The target was an Mvd1 C-terminal domain-containing protein from Eukaryota.

Target sequence: MQTAVDTSPLLAHRAAEVVPKRMLDMEAAYLARDFPAFAQLAMQDSNQFHATCLDTHPPIFYLNDVSRSVIQFVHAFNTACGEVRLGYTFDAGPNAVLLVLKQHTAQALAAVLHYFPPEVGSEASYVNREQMRVEAGRTGMPVGLADDFPMDPQPGTIKYVYHTDIGPGASVLPSAESLADSDGMPLKQA

Starting minibinder sequence: DDDDRLAAFLLEFKDAGEDDEEMEEIIKAADEDPEAFIERLKAYAEKKGGHGSPILLKILELMAKS

Computed backbone of the complex, before any changes:
Amino acid sequence: MQTAVDTSPLLAHRAAEVVPKRMLDMEAAYLARDFPAFAQLAMQDSNQFHATCLDTHPPIFYLNDVSRSVIQFVHAFNTACGEVRLGYTFDAGPNAVLLVLKQHTAQALAAVLHYFPPEVGSEASYVNREQMRVEAGRTGMPVGLADDFPMDPQPGTIKYVYHTDIGPGASVLPSAESLADSDGMPLKQA
Amino acid sequence: DDDDRLAAFLLEFKDAGEDDEEMEEIIKAADEDPEAFIERLKAYAEKKGGHGSPILLKILELMAKS
């Protein structure tokens, strides 16, 4: 069942010419710890992927109105921060993957909870990590974001927020959290 | 170093259509084993019959190595 995918000249060009170079650039940005470059590459790729979905016959529409609100939110968040701290990528479906450094996770979640709050009655099960929800409340969203991005909160449009960092946040260490990282191996923290 | 690690949020949309049940099963299984989340999300993306974004797969691979 690949007929629609095979009809897009843009998808063919993307596969042959664009993605291989972008993957090299993303790997280089990752190894250099250049999150703004990494996030921008991810967002640009997501935008291009969905443009090629439209170029199929019949056209493929994975993104919806909520996806578009999330995109606007991410750009507004970064503008309020004065730098790129949050990236997005959407795969073959409307659900969003947001990319963030661990140090900015609570701030980003605070903003997500403001603009995309749970449906009333679902608050307790909305985020997979209660400690992260509490930390988001303590940290708050970027100063000025609410004034600069006056989108009304959209309760109930996001059903669940799952956070993962594959890091030591899931373990308790006798000598402090500095002994482990996301691999589960004991390591000295910086 | 720990603070500079990449993290991610998956935002599961309400009424995402045919993806709702499969995504919820992925999330529920991953709650018991957070590292399994990456493998299950990778498998989910691959089941989209070649529509999956290779960039998302690359991101997941990089996160698993860190």
């Amino acid at each position: 069942m690949q007929t629609a995918v095979d009809t897009s000249p843009l998808l063919a060009h993307r596969a042959a010419e664009v993605v291989p170079k972008r993957m090299l650039d993303m790997e280089a940005a990752y190894l250099a710890r250049d999150f703004p470059a990494f996030a921008q590459l991810a967002m640009q790729d997501s935008n291009q992927f969905h443009a090629t979905c439209l170029d199929t016959h019949p056209p493929i529409f994975y993104l919806n109105d909520v996806s578009r609100s999330v995109i606007q939110f991410v750009h507004a968040f970064n503008t309020a921060c004065g730098e790129v701290r949050l990236g997005y990528t959407f795969d073959a479906g409307p659900n969003a993957v947001l990319l963030v450094l661990k140090q900015h996770t609570a701030q980003a979640l605070a903003a997500v909870l403001h603009y995309f709050p749970p449906e009333v009655g679902s608050e307790a099960s909305y985020v997979n990590r209660e400690q992260m929800r509490v930390e988001a409340g303590r940290t708050g969203m970027p100063v000025g974001l609410a004034d600069d991005f006056p989108m009304d909160p959209q309760p109930g449009t996001i059903k669940y927020v799952y956070h993962t960092d594959i890091g030591p946040g899931a373990s308790v260490l006798p000598s402090a959290e500095s002994l482990a990282d996301s691999d589960g191996m004991p390591l000295k923290q910086a | 170093d720990d603070d500079d690690r990449l993290a991610a949020f998956l935002l599961e949309f309400k009424d995402a259509g045919e993806d709702d049940e499969e995504m919820e099963e992925i999330i529920k299984a991953a709650d018991e084993d957070p590292e399994a989340f990456i493998e299950r999300l990778k498998a989910y993306a691959e089941k989209k019959g070649g529509h999956g974004s290779p960039i998302l797969l690359k991101i997941l691979e990089l996160m698993a190595k860190s």

All structures and effects on binding described here were a prediction model's estimates, and none was measured.

Per the model, binding after L11->M + E35->D moved neither up nor down relative to the starting design, which remained the running best. On the binder's strand, methionine kept the backbone hydrogen bond to target A96 and the packing against L98 and I158, while exchanging V70 and V161 for V112 and F116. This hydrophobic patch apparently accepted either side chain. Binder D35, in the second helix, only grazed the target.

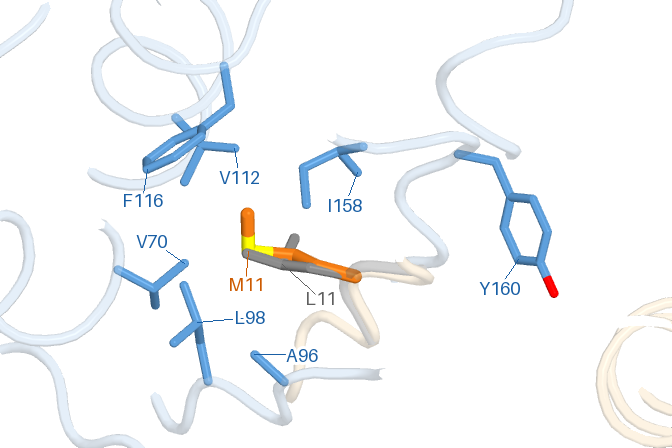
L11->M near target V70, L98, V112 and F116, with the old side chain gray, the new one orange and target residues blue. Dashes in these pictures mark polar contacts in a single prediction; only those that persist from model to model count as bonds in the text.

With I55->K + K58->G, predicted binding suffered. In the binder's third helix, I55 had rested against target R22, M23, M26 and D45; lysine kept only D45 and brought its positive charge close to target R14. Glycine gave up the salt bridge from binder K58 to target E27. Lost packing, poorer electrostatics and a more flexible helix could all have contributed.

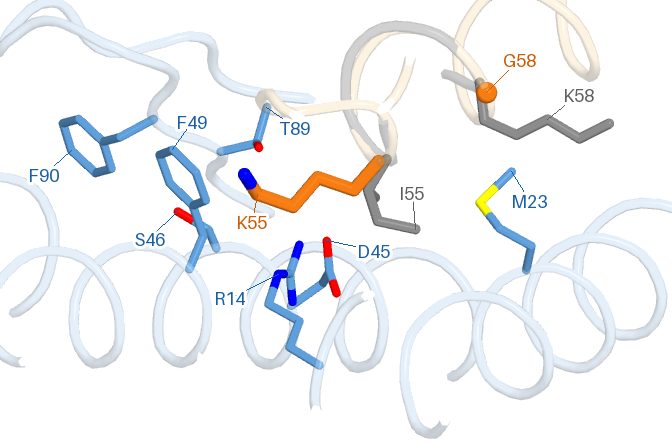
I55->K + K58->G, shown with target R14, M23, D45 and F49.

The computed effect of F9->P + F13->K was unfavorable for binding. Proline retained a backbone hydrogen bond to target L98 but lost the ring's contacts with T105, L109 and H163. The neighboring bond from binder A8 to target T164 also disappeared, consistent with proline's poor fit in a paired strand. Binder K13 hydrogen-bonded to target S67 but no longer reached V70 or I158, so either substitution may have been costly.

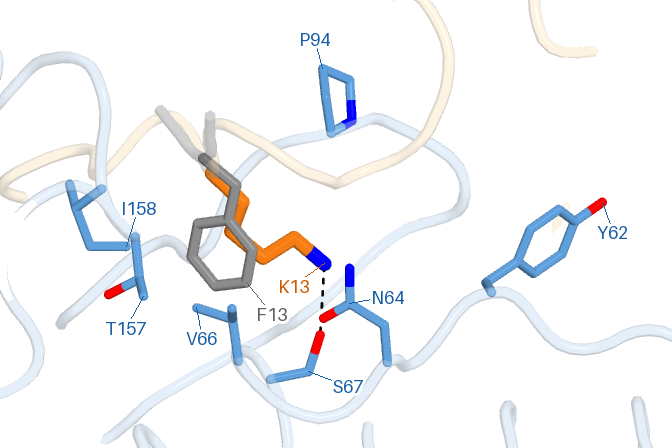
F13->K among target N64, V66, S67 and P94.

Once R5->K + I38->V was made, the binder was expected to grip the target about as tightly as the running best did. Loop residue 5 bonded to target K102 through its backbone, which lysine could do as well as arginine. In the second helix, the smaller valine still reached target I166.

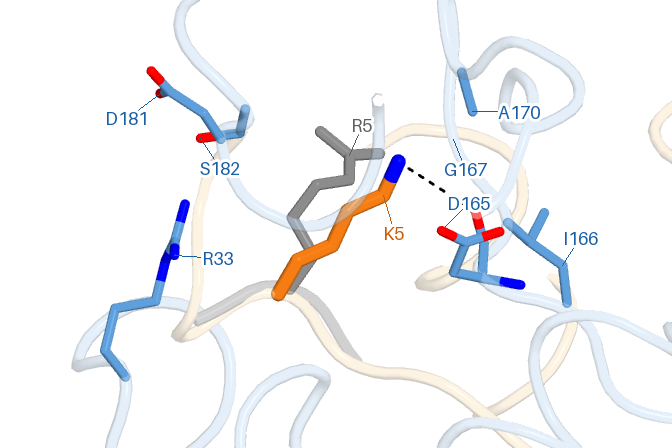
R5->K, shown with target R33, D165, I166 and G167.

Upon E12->G + I27->V, the complex was predicted to form as readily as before. Glycine removed a salt bridge to target K159 but preserved the strand's backbone bonds to K159 and Y160. In the first helix, residue 27 shifted from target Y160 to Y162. The salt bridge seemed dispensable, although a new one between binder K65 and target E27 may have compensated.

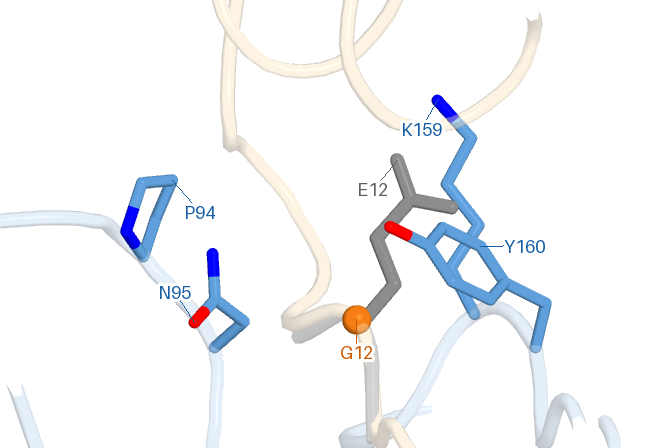
E12->G beside target P94, N95, K159 and Y160.

The binder was altered by A8->M + A16->I, and its modelled grip stayed as it was. Methionine added packing from the strand onto target V97, L99 and T164, whereas isoleucine in the following loop lost alanine's contact with target P94. The salt bridge from binder E12 to target K159 also went. The gains and losses may have canceled, or each may have mattered little.

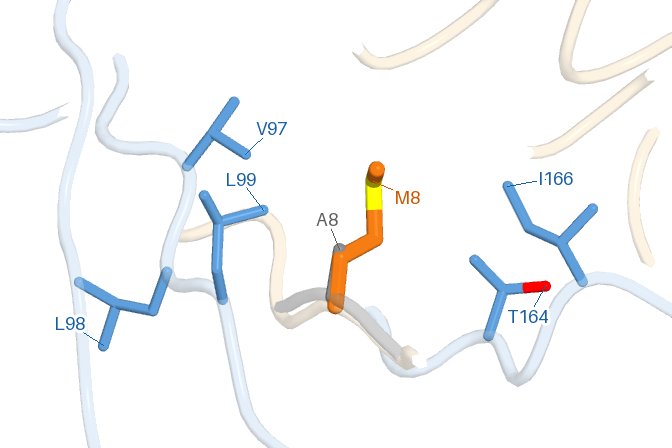
A8->M among target V97, L99, T164 and I166.

In the model, binding after F13->D + I55->M moved upward, and this variant became the running best. At the end of the strand, aspartate gave up the ring's packing against target V66, V70 and I158, but stayed against P94 and formed a hydrogen bond to N64. Methionine retained isoleucine's contacts with target R22, M23, M26 and D45 and extended to A42. A polar partner for the asparagine or a flexible nonpolar chain against the target's helices could explain the gain; neither was tested alone.

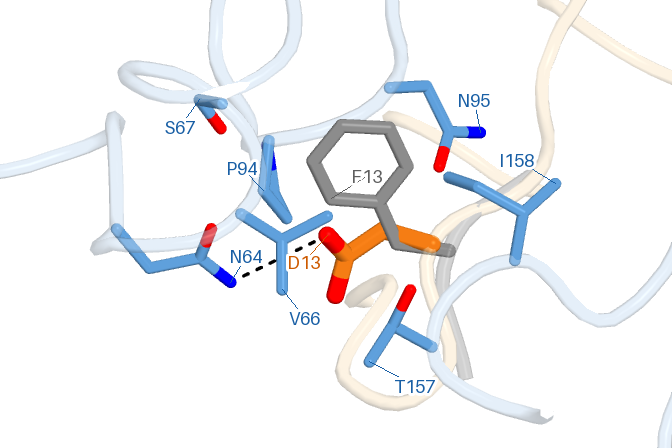
F13->D among target N64, V66, P94 and N95.

As for P54->L + M63->S, computed binding suffered. At the start of the third helix, proline had sat against target V19, which leucine merely brushed. Near the other end, serine replaced methionine's packing on target D165 and I166 with a hydrogen bond to the I166 backbone. Binder L6 also lost target Y30. The new polar contacts probably did not repay the lost packing.

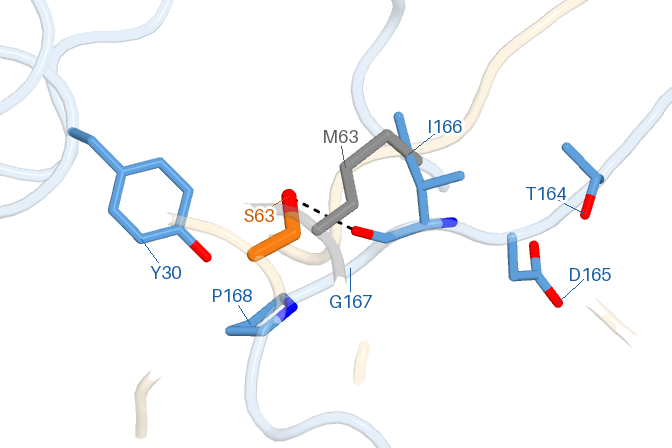
M63->S near target Y30, D165, I166 and G167.

The predicted effect of A7->V + H51->R was neutral for binding. Valine, a branched residue well suited to strands, kept the backbone bond to target V100 and lay against V100, K102 and H163 in place of D165. Loop residue 51 moved from target V5 to Q2. The broader packing brought no net benefit, and binder L11 lost its contact with target V70.

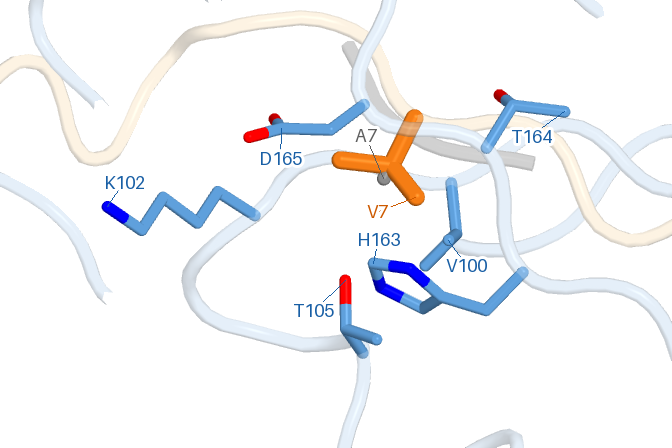
A7->V among target V100, K102, H163 and D165.

With G52->T + S53->N in place, the binder was expected to hold on about as tightly as the running best. In the loop before the third helix, threonine made only glancing contact, as glycine had. Asparagine added hydrogen bonds to target T89 and the backbone of F90. Such bonds replace ones made with water, which may explain why they yielded no evident gain.

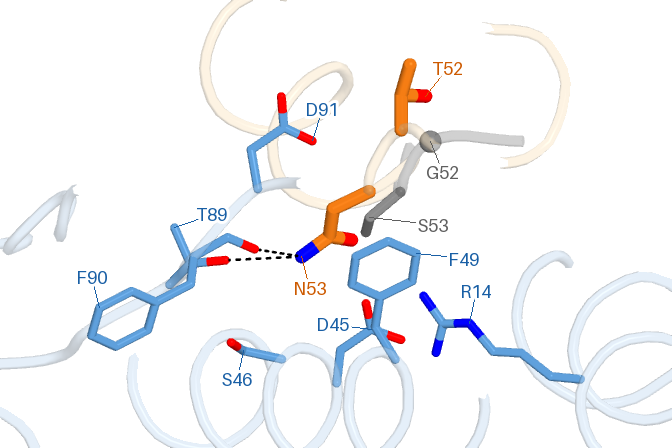
G52->T + S53->N beside target F49, T89, F90 and D91.

After D3->E + A7->V, the modelled complex formed just as readily. Glutamate in the binder's N-terminal loop preserved the backbone bond to target Q103, though not the packing against it. Valine again met target V100, K102 and H163. Its presence in another neutral pair suggested that it was tolerated without being an advantage.

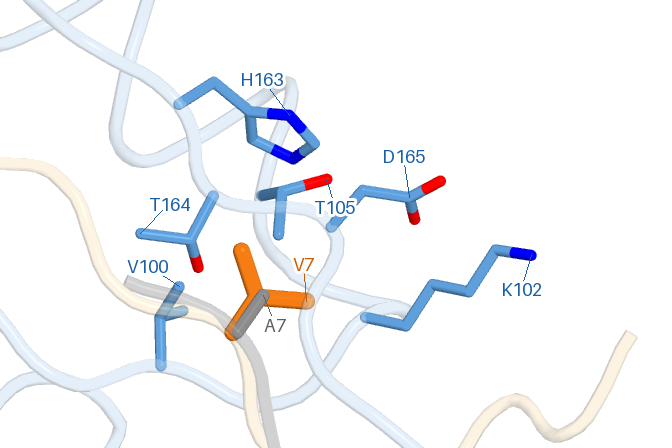
A7->V, shown with target V100, K102, T105 and H163.

The substitutions L10->A + D15->N loosened the binder's predicted grip. Alanine kept the strand's backbone bond to target Y162, and loop residue 15 still only skimmed target N64 and P94. These contacts did not explain the decline. Alanine's weaker preference for strands was one possible cause, and the loss of aspartate's charge another.

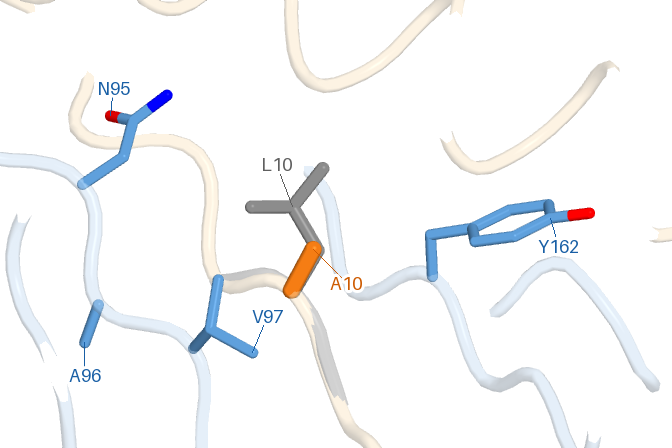
L10->A near target N95, A96, V97 and Y162.

According to the model, L56->H + L62->M moved binding neither up nor down. In the third helix, histidine kept leucine's contacts with target T89 and V97, hydrogen-bonded to T89 and reached F90 and D91. Methionine held on to target E27 and Y30 and added M26 and F38. Both seemed adequate replacements for leucine, with any gain perhaps offset as binder M55 left target A42 and binder S66 lost its hydrogen bond to target Y30.

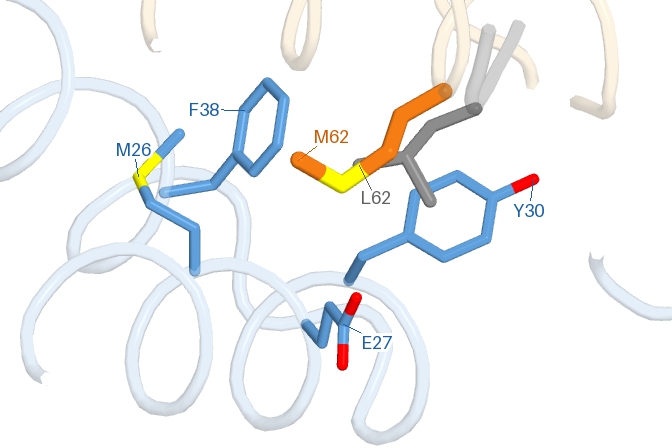
L62->M among target M26, E27, Y30 and F38.

In the case of F37->H + I59->L, predicted binding suffered. The phenylalanine in the second helix had leaned on target I166, whereas the more polar histidine found no lasting contact. In the third helix, leucine kept target F38 and L99 but lost M26. The loss of a nonpolar ring, the change in side-chain branching, or both may have impaired the fit.

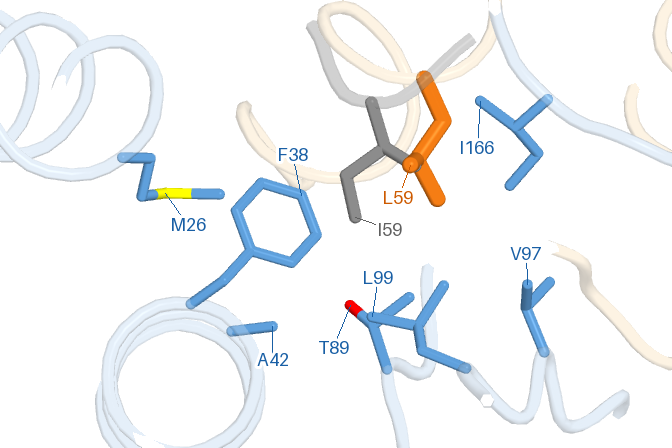
I59->L among target M26, F38, T89 and L99.

The computed effect of A45->L + L62->K was strongly unfavorable for binding. Lysine formed a salt bridge to target E27 but lost both the packing and the backbone hydrogen bond that leucine had made with Y30. Binder L6 lost that tyrosine too. Since methionine had been tolerated at position 62, the site appeared to need a nonpolar side chain. Binder L45 hardly met the target, but its bulk could also have disturbed the second helix.

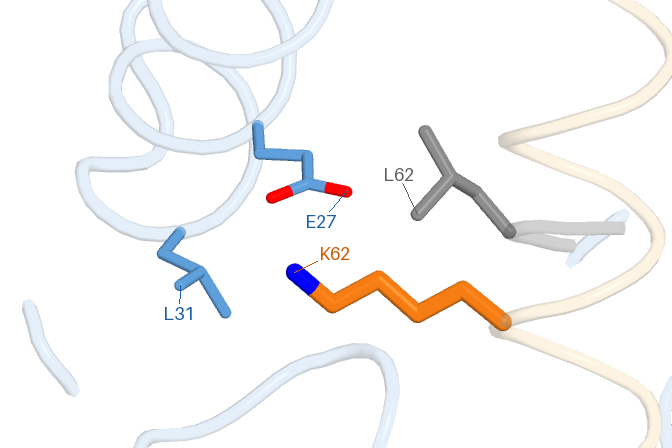
L62->K near target E27 and L31, with the old binder laid onto the new pose.

Once D1->G + H51->R was made, the binder was expected to grip more tightly than the running best, and this variant took its place. Residue 1 had no lasting target contact before or after. Arginine gave up histidine's contact with target V5 and only brushed F49 and Y62. The contacts did not account for the gain, and because H51->R had earlier been part of a neutral pair, it could not be credited alone.

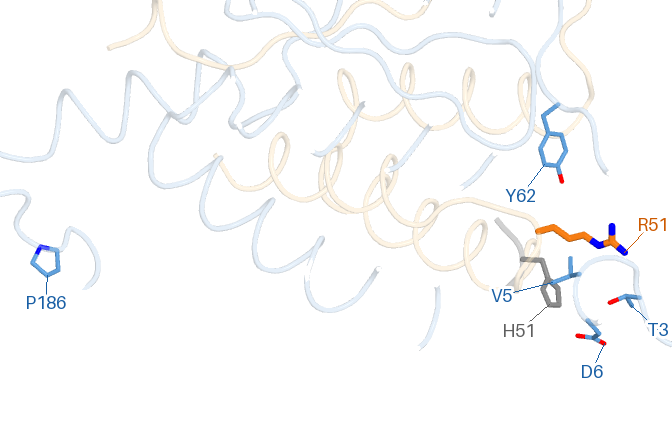
H51->R, shown with target T3, V5, D6 and Y62.

The binder was altered by L6->V + D19->Q, and its modelled grip was loosened. At the start of the strand, valine still met target Y30, F35 and F38 and added L99, while residue 19 in the first helix stayed at the fringe near target A92. Elsewhere, binder D4, M55 and M63 lost contacts with target R33, A42 and D165, respectively. The shorter valine may have reached the aromatic cluster at the expense of the surrounding fit, though its effect was not isolated.

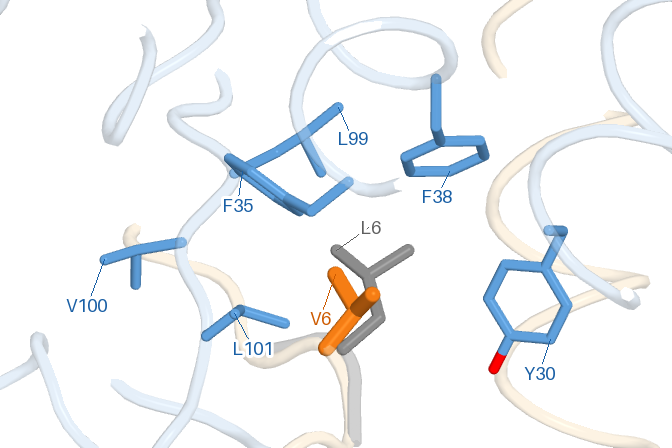
L6->V among target Y30, F35, F38 and L99.

The best design overall carried D1->G + F13->D + H51->R + I55->M and was predicted to bind far better than the starting design, with a confidently modelled interface.

Final sequence: GDDDRLAAFLLEDKDAGEDDEEMEEIIKAADEDPEAFIERLKAYAEKKGGRGSPMLLKILELMAKS

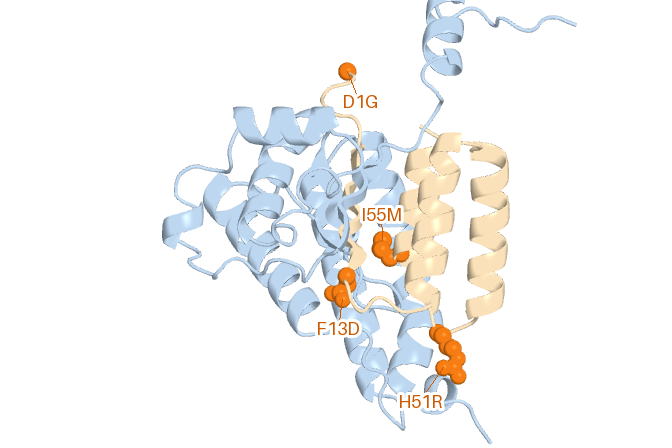
The whole final complex, with the target pale blue, the binder pale orange and side chains that differ from the start as orange spheres.

Taken together, the predictions favored a binder that engaged this target through a strand and a helix. The strand, binder residues 6 to 13, bonded through its backbone to target A96, L98 and V100 on one side and K159, Y160, Y162 and T164 on the other. Its preferred side chains were leucine at 6 against target Y30, F35 and F38, phenylalanine at 9, leucine at 10, and leucine or methionine at 11. Binder positions 7, 8 and 12 were permissive, and 13 did not need a ring, since aspartate served there beside target N64.

On the binder's third helix, the predictions favored proline at 54 and a largely nonpolar face: methionine at 55 and isoleucine at 59 against target M26, leucine or methionine at 62 against target Y30, and methionine at 63 against target I166, which binder F37 also covered. Binder K58 supplied a complementary charge for target E27.

The changes to avoid, each inferred from paired substitutions, were lysine at binder position 55 or 62, proline within the strand, glycine at 58, and smaller or more polar replacements at 6, 10, 37 and 63. Added hydrogen bonds or salt bridges did not reliably improve predicted binding, particularly when they came at the cost of the third helix's nonpolar packing.